# Mutations in a minibinder against endoribonuclease YbeY

## The starting design

The starting design is a helical minibinder of 65 residues, modelled against endoribonuclease YbeY from a Gammaproteobacteria bacterium. All structures and reported effects come from computational prediction rather than measurement.

Target sequence: MLSDIGSFSVSLKPMTLSTTSRLRRFPIRTTTASMTPTIELDDACSDRWTPDHKFCHRIVEVACRVAGLHNDVTISLRFVDAWESLALNKRYREKSTATNVLSFPIGWPELVRDTMRSEPLGDIVICPIVVEAEAKEQMKNLEDHWSHMLVHGFYHLIGYDHITESESATMEALEVECLKKLGISNPYLIV

Starting binder sequence: MSYRITPEEYAELRRLYDEKAPRLTPEQRRQLEEAFRILLEAPPVGAQGQRKAAIRAIKEFLESV

Co-folded model of the target and the binder:
Amino acid sequence: MLSDIGSFSVSLKPMTLSTTSRLRRFPIRTTTASMTPTIELDDACSDRWTPDHKFCHRIVEVACRVAGLHNDVTISLRFVDAWESLALNKRYREKSTATNVLSFPIGWPELVRDTMRSEPLGDIVICPIVVEAEAKEQMKNLEDHWSHMLVHGFYHLIGYDHITESESATMEALEVECLKKLGISNPYLIV
Amino acid sequence: MSYRITPEEYAELRRLYDEKAPRLTPEQRRQLEEAFRILLEAPPVGAQGQRKAAIRAIKEFLESV
């Protein structure tokens, strides 16, 4: 079974915004502890184990450093049941199934971003039931699989994609580097 | 469970925008109209904090005009 669910990112570019700001340059900070992401966590799924805020923050913090982000950023992270995941996946990707992770990048106009202390990147929606089922099916540690889902969803928020083979290789390399720094084996080397 | 901008929040924001619009540049108006479109069309799953921060930022900008 080769099903790397690598997730079907939901591109909001054609639906909500014109050109994304994924090419925006982030200023280089000279302080050693300056970058810390803010995660607005809403866990709406109470019948499965889900990571807490500290877990999610650590994962996203490492992903930010690997991507070379030096500005403060904010993301929304929501854990949803299978019904909500299916509804979102059907509405925004026209697929009638629950899925592991959906990303909704938001490119706020510069005028709005310049007024904010932390750049809002958008929303990540994860379905714990699907993540748990995938971890079992793929014989992966549950927390490791969650970490991969968080990293994957985050890199979609900042403009990485996997539509082409070249894009997939680039995004996968960042994910592998991030997971390695977290002590997690390369999820793409199964066998 | 929707975290979209409420009609009351939008109406308040729109009233302030309409009041200030004659003093805005065409580019500022274009950007603010885009921000309104984002607030109205964003998926209903986003956490209220990000959207509240955007609403607050728009109000702060308009009040400075």
């Amino acid at each position: 079974m080769l099903s790397d669910i690598g997730s079907f990112s939901v591109s909001l570019k054609p639906m909500t915004l014109s050109t994304t700001s994924r090419l925006r340059r982030f200023p280089i900070r000279t302080t050693t502890a300056s970058m810390t992401p803010t995660i607005e966590l809403d866990d709406a799924c109470s019948d499965r184990w889900t990571p807490d805020h500290k877990f999610c923050h650590r994962i996203v913090e490492v992903a930010c450093r690997v991507a070379g982000l030096h500005n403060d950023v904010t993301i929304s992270l929501r854990f949803v049941d299978a019904w909500e995941s299916l509804a979102l996946n059907k509405r925004y990707r026209e697929k009638s199934t629950a899925t592991n992770v959906l990303s909704f990048p938001i490119g706020w106009p510069e005028l709005v971003r310049d007024t904010m202390r932390s750049e809002p990147l958008g929303d990540i929606v994860i379905c714990p039931i699907v993540v748990e089922a995938e971890a079992k099916e793929q014989m992966k540690n549950l927390e490791d699989h969650w970490s991969h889902m968080l990293v994957h969803g985050f890199y979609h928020l900042i403009g990485y994609d996997h539509i082409t083979e070249s894009e997939s290789a680039t995004m996968e390399a960042l994910e592998v580097e991030c997971l390695k720094k977290l002590g997690i084996s390369n999820p793409y080397l199964i066998v | 469970m929707s975290y979209r901008i409420t009609p009351e929040e939008y109406a308040e924001l729109r009233r302030l925008y309409d009041e200030k619009a004659p003093r805005l540049t065409p580019e500022q108006r274009r950007q603010l109209e885009e921000a309104f479109r984002i607030l109205l069309e964003a998926p209903p799953v986003g956490a209220q904090g990000q959207r509240k921060a955007a609403i607050r930022a728009i109000k702060e900008f308009l009040e400075s005009v």

The binder's second helix lies along target W108, P109 and L111, with binder Q31 hydrogen-bonding to the backbone of target E110 and L111. The following loop places V45 against target L88 and V125. In the third helix, Q50 sits among target T74, I75, P120 and G122, R51 forms a salt bridge with target D123, and A54, A57, I58 and F61 cover target side chains from W108 to M116.

Each design below is made from, and compared with, the parent sequence, meaning the best design up to that point. Mutations always refer to the binder.

## L39P + V45D

With L39P + V45D, predicted affinity is much lower. No reliable placement of the binder emerges, so only the old contacts are known: L39 with target W108, and V45 with target L88 and V125. Proline can disrupt a helix and aspartate is costly to bury, so either could be responsible.

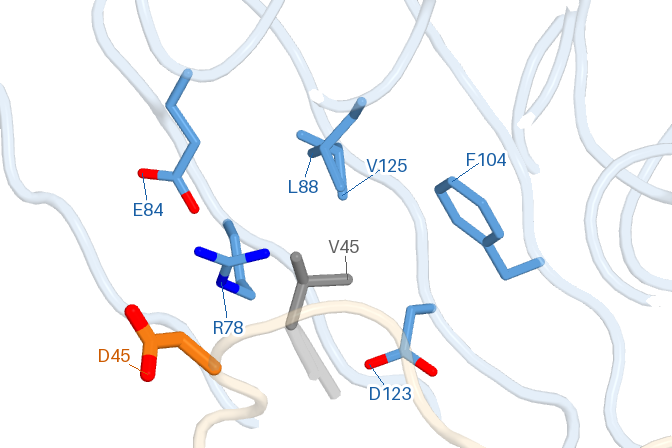
V45D near target L88, F104, D123 and V125, with the old side chain gray, the new one orange and target residues blue. Dashes in these pictures mark polar contacts in a single prediction; a bond that most other predictions lack is treated as absent in the text.

## R37E + R51T

R37E + R51T leaves predicted affinity about the same. Position 37, in the second helix, makes no consistent target contact with either charge. T51 gives up the salt bridge to target D123, which suggests that this ion pair contributes little. The parent sequence stays.

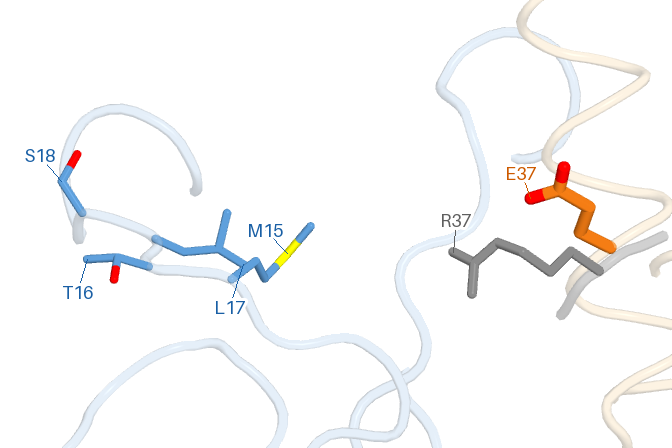
R37E with target M15, T16, L17 and S18.

## G46L + A47S + G49T

Predicted affinity is essentially unchanged by G46L + A47S + G49T. In the loop, L46 reaches target I106 and bonds through its backbone to target D123, while S47 and nearby T49 hydrogen-bond to target E40. However, V45 loses target L88 and Q50 loses target I75, so gains and losses may cancel. The mutations are not kept.

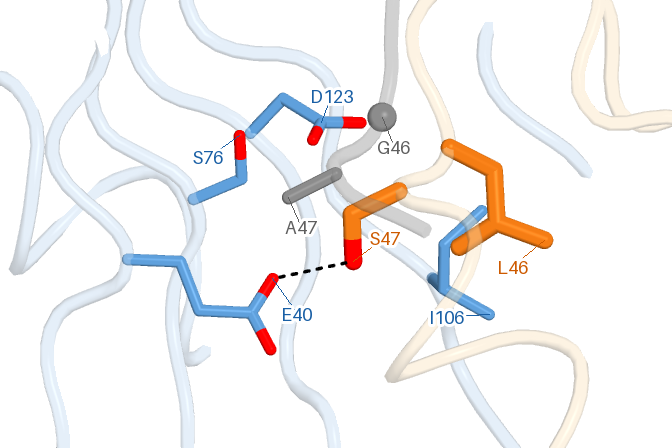
A47S and G46L with target E40, S76, I106 and D123.

## Q31K + L39I + G46S

Q31K + L39I + G46S is expected to be a weaker binder. I39 still meets target W108, and S46 touches target D42. K31 gains a salt bridge with target E110 but loses the glutamine's backbone hydrogen bonds and its contact with target L111. An exposed ion pair is plausibly a poor substitute for that close fit.

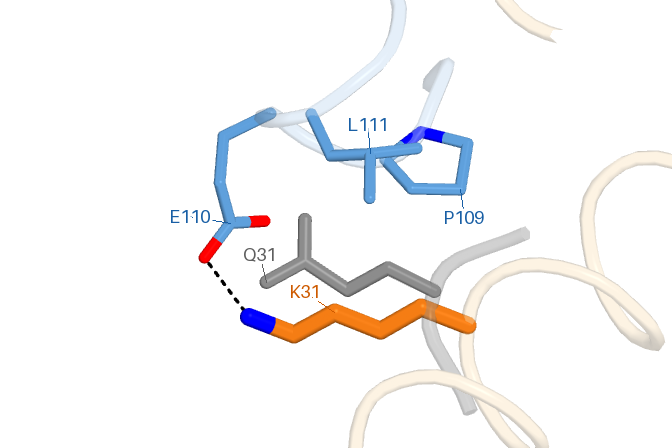
Q31K with target P109, E110 and L111.

## Y3A + A35L + E60K

For Y3A + A35L + E60K, predicted affinity is far lower. Position 3 remains off the interface, and K60 only grazes target T115. L35 extends the alanine's contacts with target W108 and P109 to V112, but the binder shifts, Q31 loses its hydrogen bonds and Q28 leaves target L111. The leucine may be wedging the second helix away.

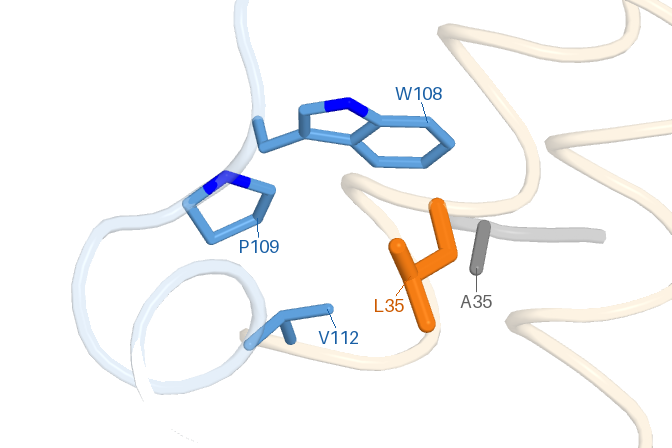
A35L with target W108, P109 and V112.

## Q31Y + P43L + A54Y

Q31Y + P43L + A54Y is expected to be a much weaker binder. The modelled complex is too uncertain for new contacts to be read. The mutations remove the amide at 31, free the loop proline that lay against target L12 and Y92, and introduce a large ring where A54 met target W108. Their effects cannot be separated.

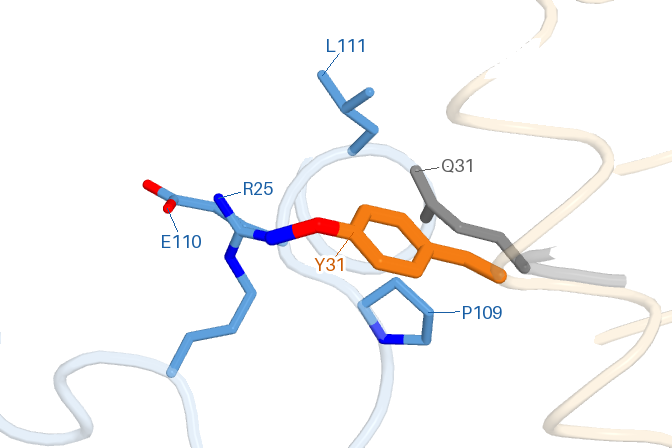
Q31Y with target R25, P109, E110 and L111.

## A47S + A53Q

With A47S + A53Q, predicted affinity is higher, and this design becomes the parent sequence. S47 replaces a backbone bond to target S76 with a hydrogen bond to target E40, whose carboxylate suits a hydroxyl. Q53, in the third helix, brushes target T74, M116, S118 and P120. The binder shifts, and Q50 gains a hydrogen bond to target D123 as I58 loosens from target V112. A47S brought no net gain earlier, so its benefit may depend on the accompanying mutations.

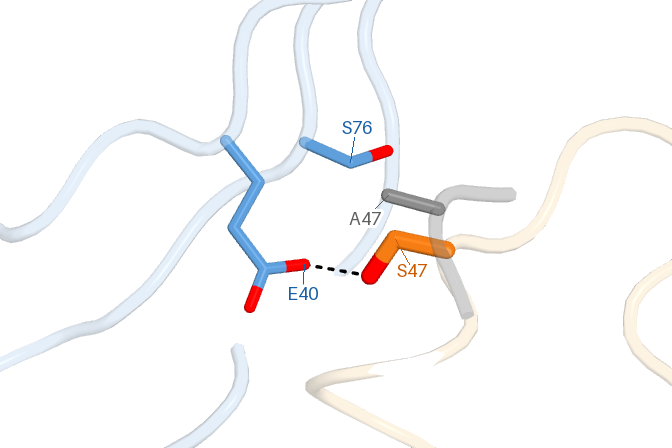
A47S with target E40 and S76.

## Q28V + A35L + Q53T

Predicted affinity is much lower for Q28V + A35L + Q53T. V28 retains target L111 and T53 rests on target P120. L35 still meets target W108 and P109, but the binder moves and Q31 again loses its hydrogen bonds, along with its contact with target L111. The recurrence points to crowding at 35, although that mutation is not isolated.

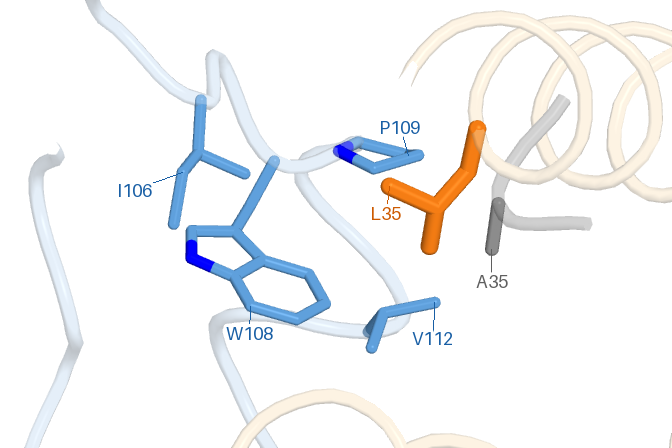
A35L with target I106, W108, P109 and V112.

## A35V + Q53L

A35V + Q53L is expected to be a weaker binder. V35 adds target V112 to its contacts, and L53 settles against target T74 and S118. Despite some gains around the loop, L39 loses target W108 and V45 loses target L88 and F104. Even valine may be too large at 35, though the loss of Q53 could also matter.

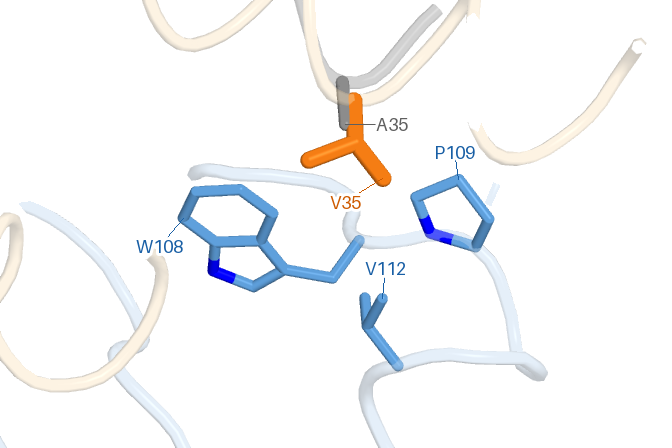
A35V with target W108, P109 and V112.

## V45F + A57V + I58T

V45F + A57V + I58T has lower predicted affinity. F45 keeps the valine's contacts with target L88, F104, D123 and V125 and adds R78. V57 trades target M116 for T115, T58 remains marginal at target V112, and Q50 loses its bond to target D123. The contacts identify no clear cause, though the larger side chains may fit less well.

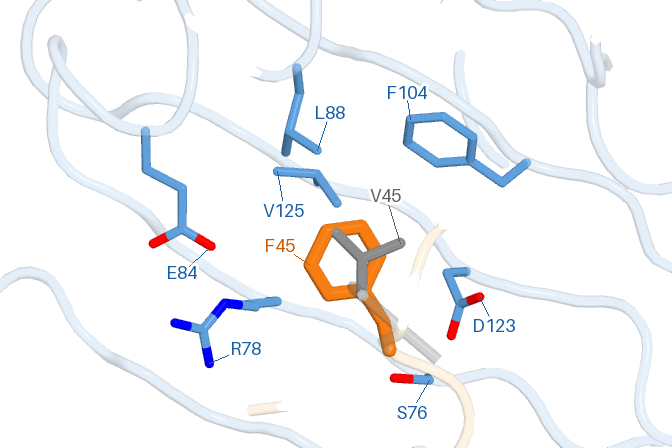
V45F with target R78, L88, F104, D123 and V125.

## Q31F + L32F + E41D

With Q31F + L32F + E41D, predicted affinity is far lower. F31 covers target P109 and L111 but has no side-chain group to bond with the adjacent backbone. F32 moves from target L111 to V112, and D41 loses only faint contacts. Nonpolar contact at 31 apparently does not replace the amide, though F32 may share the cost.

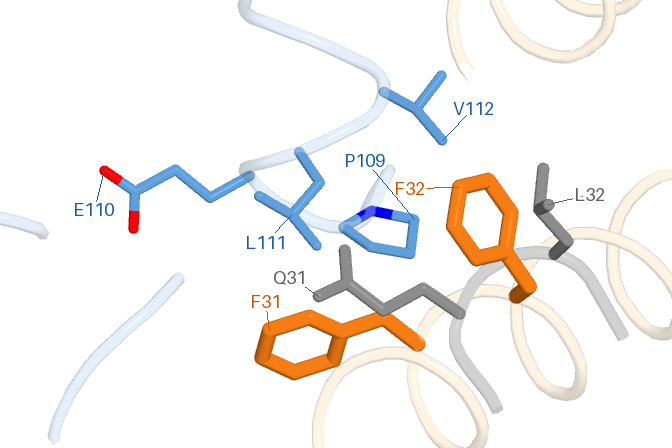
Q31F and L32F with target P109, E110, L111 and V112.

## F36L + A54V + F61I

F36L + A54V + F61I is expected to be a stronger binder and becomes the parent sequence. Position 36 stays off the interface. V54 reaches target M116 as well as W108, and I61 meets target V112 and T115 as well as L111. Binder A57 regains target T115, while S47 and Q50 recover backbone bonds to target S76 and E40, respectively. Branched aliphatic side chains seem to seat the third helix more closely on this largely nonpolar surface.

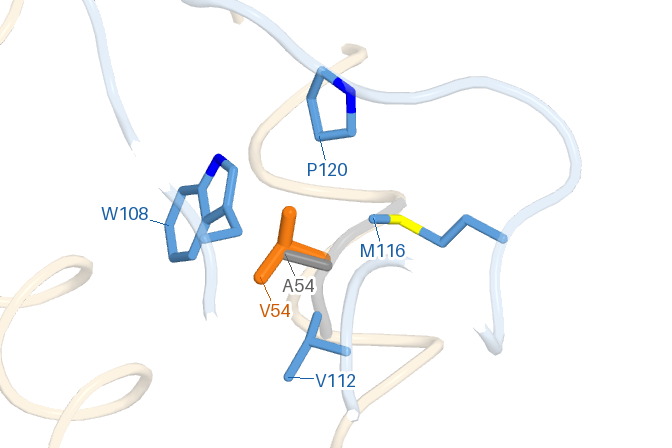
A54V with target W108, V112, M116 and P120.

## Q50M + V54I

Predicted affinity is about the same with Q50M + V54I, so the parent sequence stays. M50 loses the glutamine's hydrogen bonds but lies against target T74, I75, S76 and P120. I54 adds target V112 and P120. The added nonpolar contact may offset the lost bonds.

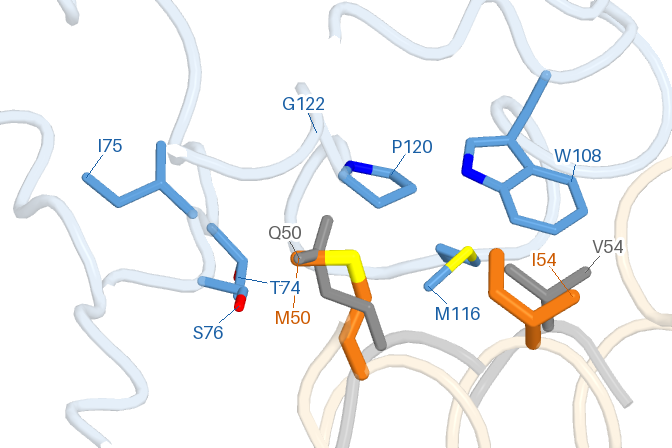
Q50M and V54I with target T74, I75, S76, W108, M116 and P120.

## V45P + V54A + I61F

For V45P + V54A + I61F, predicted affinity is much lower. P45 keeps target L88 but loses F104, D123 and V125. The reversions withdraw position 54 from target M116 and position 61 from target V112 and T115. Both the loop and the third helix thus cover less of the target, which probably explains the loss.

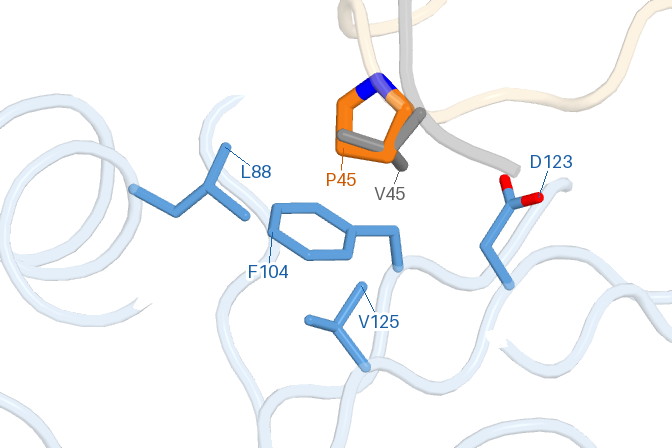
V45P with target L88, F104, D123 and V125.

## I38E + I58F + E60N

I38E + I58F + E60N is expected to be a weaker binder. E38 forms a salt bridge with target R22 but places a charge against target W108, which likely suits isoleucine better. F58 and N60 lose their predecessors' light contacts, and A57 leaves target T115, so the third helix may contribute too.

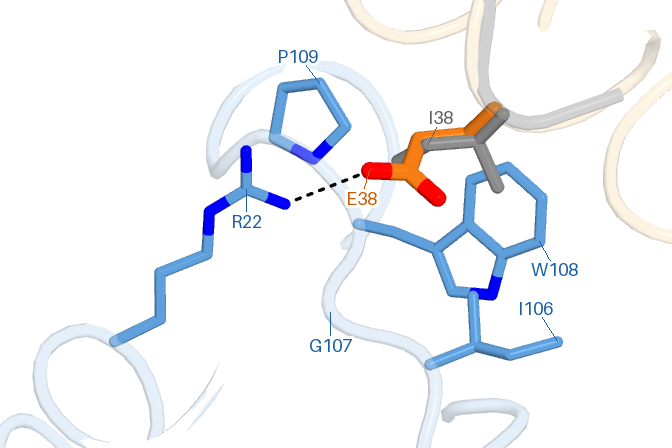
I38E with target R22, I106, W108 and P109.

## A42G + V45P

Predicted affinity is lower with A42G + V45P. Position 42 exchanges a faint contact with target I106 for one with M15. P45 now keeps target F104 and V125 but loses L88 and D123, and S47 and Q50 lose hydrogen bonds to the target. Flexible glycine and constrained proline could each alter the loop conformation that positions these residues.

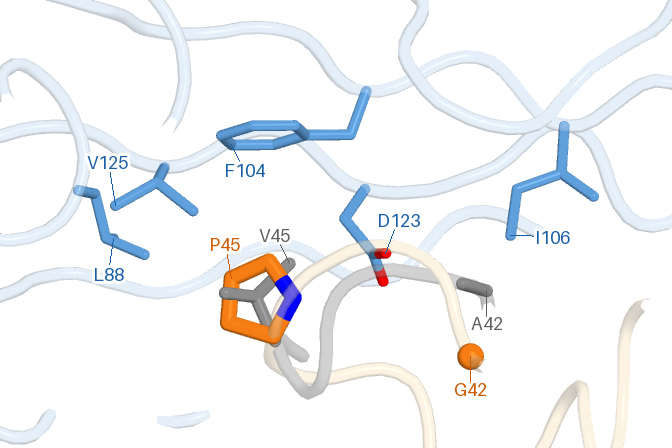
V45P and A42G with target L88, F104, I106, D123 and V125.

## I38L + Q50L

I38L + Q50L leaves predicted affinity largely unchanged and is not kept. L38 retains target W108 and adds L12. L50 sits among target T74, S76, P120 and G122 without the glutamine's hydrogen bonds, while Q53 replaces S47 in bonding to target E40. As with methionine, filling the space at 50 seems able to compensate for the lost polar contacts.

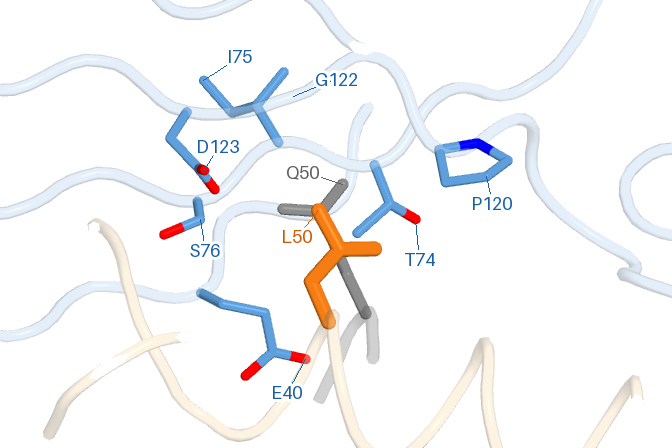
Q50L with target E40, T74, S76, P120, G122 and D123.

## M1Q + L32R + A57G

M1Q + L32R + A57G is expected to be a far weaker binder. Position 1 remains peripheral, near target R78. R32 hardly reaches target L111, and G57 loses target T115 and only grazes M116. Q28, A35 and S47 also lose contacts, despite gains at V45 and Q50. Reduced nonpolar contact on both helices is a likely cause, and glycine may also destabilize the third helix.

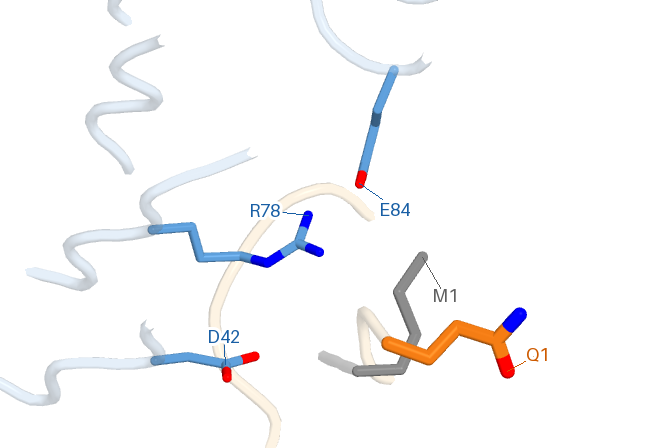
M1Q with target D42, R78 and E84.

## The final design

The best design carries F36L + A47S + A53Q + A54V + F61I. Its predicted affinity is much higher than that of the starting design, and its interface is modelled with confidence.

Final binder sequence: MSYRITPEEYAELRRLYDEKAPRLTPEQRRQLEEALRILLEAPPVGSQGQRKQVIRAIKEILESV

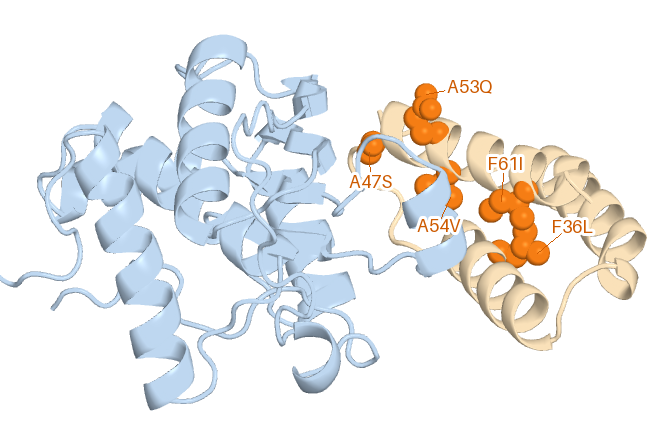
The final complex, with the target pale blue, the binder pale orange and side chains that differ from the start shown as orange spheres.

## What the predictions favor against YbeY

Because mutations were always combined, preferences at single positions are inferences. The predictions favor close, mostly aliphatic coverage of the target surface from W108 to M116. On the binder's second helix, this means leucine at 32 and 39, isoleucine or leucine at 38, and a small alanine at 35. Glutamine at 31 adds hydrogen bonds to the target backbone, and every design replacing it has lower predicted affinity. On the third helix, the favored residues are valine or isoleucine at 54, alanine at 57 and isoleucine at 61.

In and near the binder's loop, the predictions favor valine at 45 against target L88, F104 and V125, and serine at 47 beside target E40, paired with glutamine at 53. Position 50 accepts glutamine, methionine or leucine, and the salt bridge from R51 appears dispensable.

The changes to avoid are enlarging position 35, placing aromatic rings at 31, 32 or 54, introducing charge at 31, 32, 38 or 45, and putting proline at 39 or 45 or glycine at 42 or 57. New salt bridges do not rescue the designs that gain them; this target appears to reward side chains of the right size more than added charge.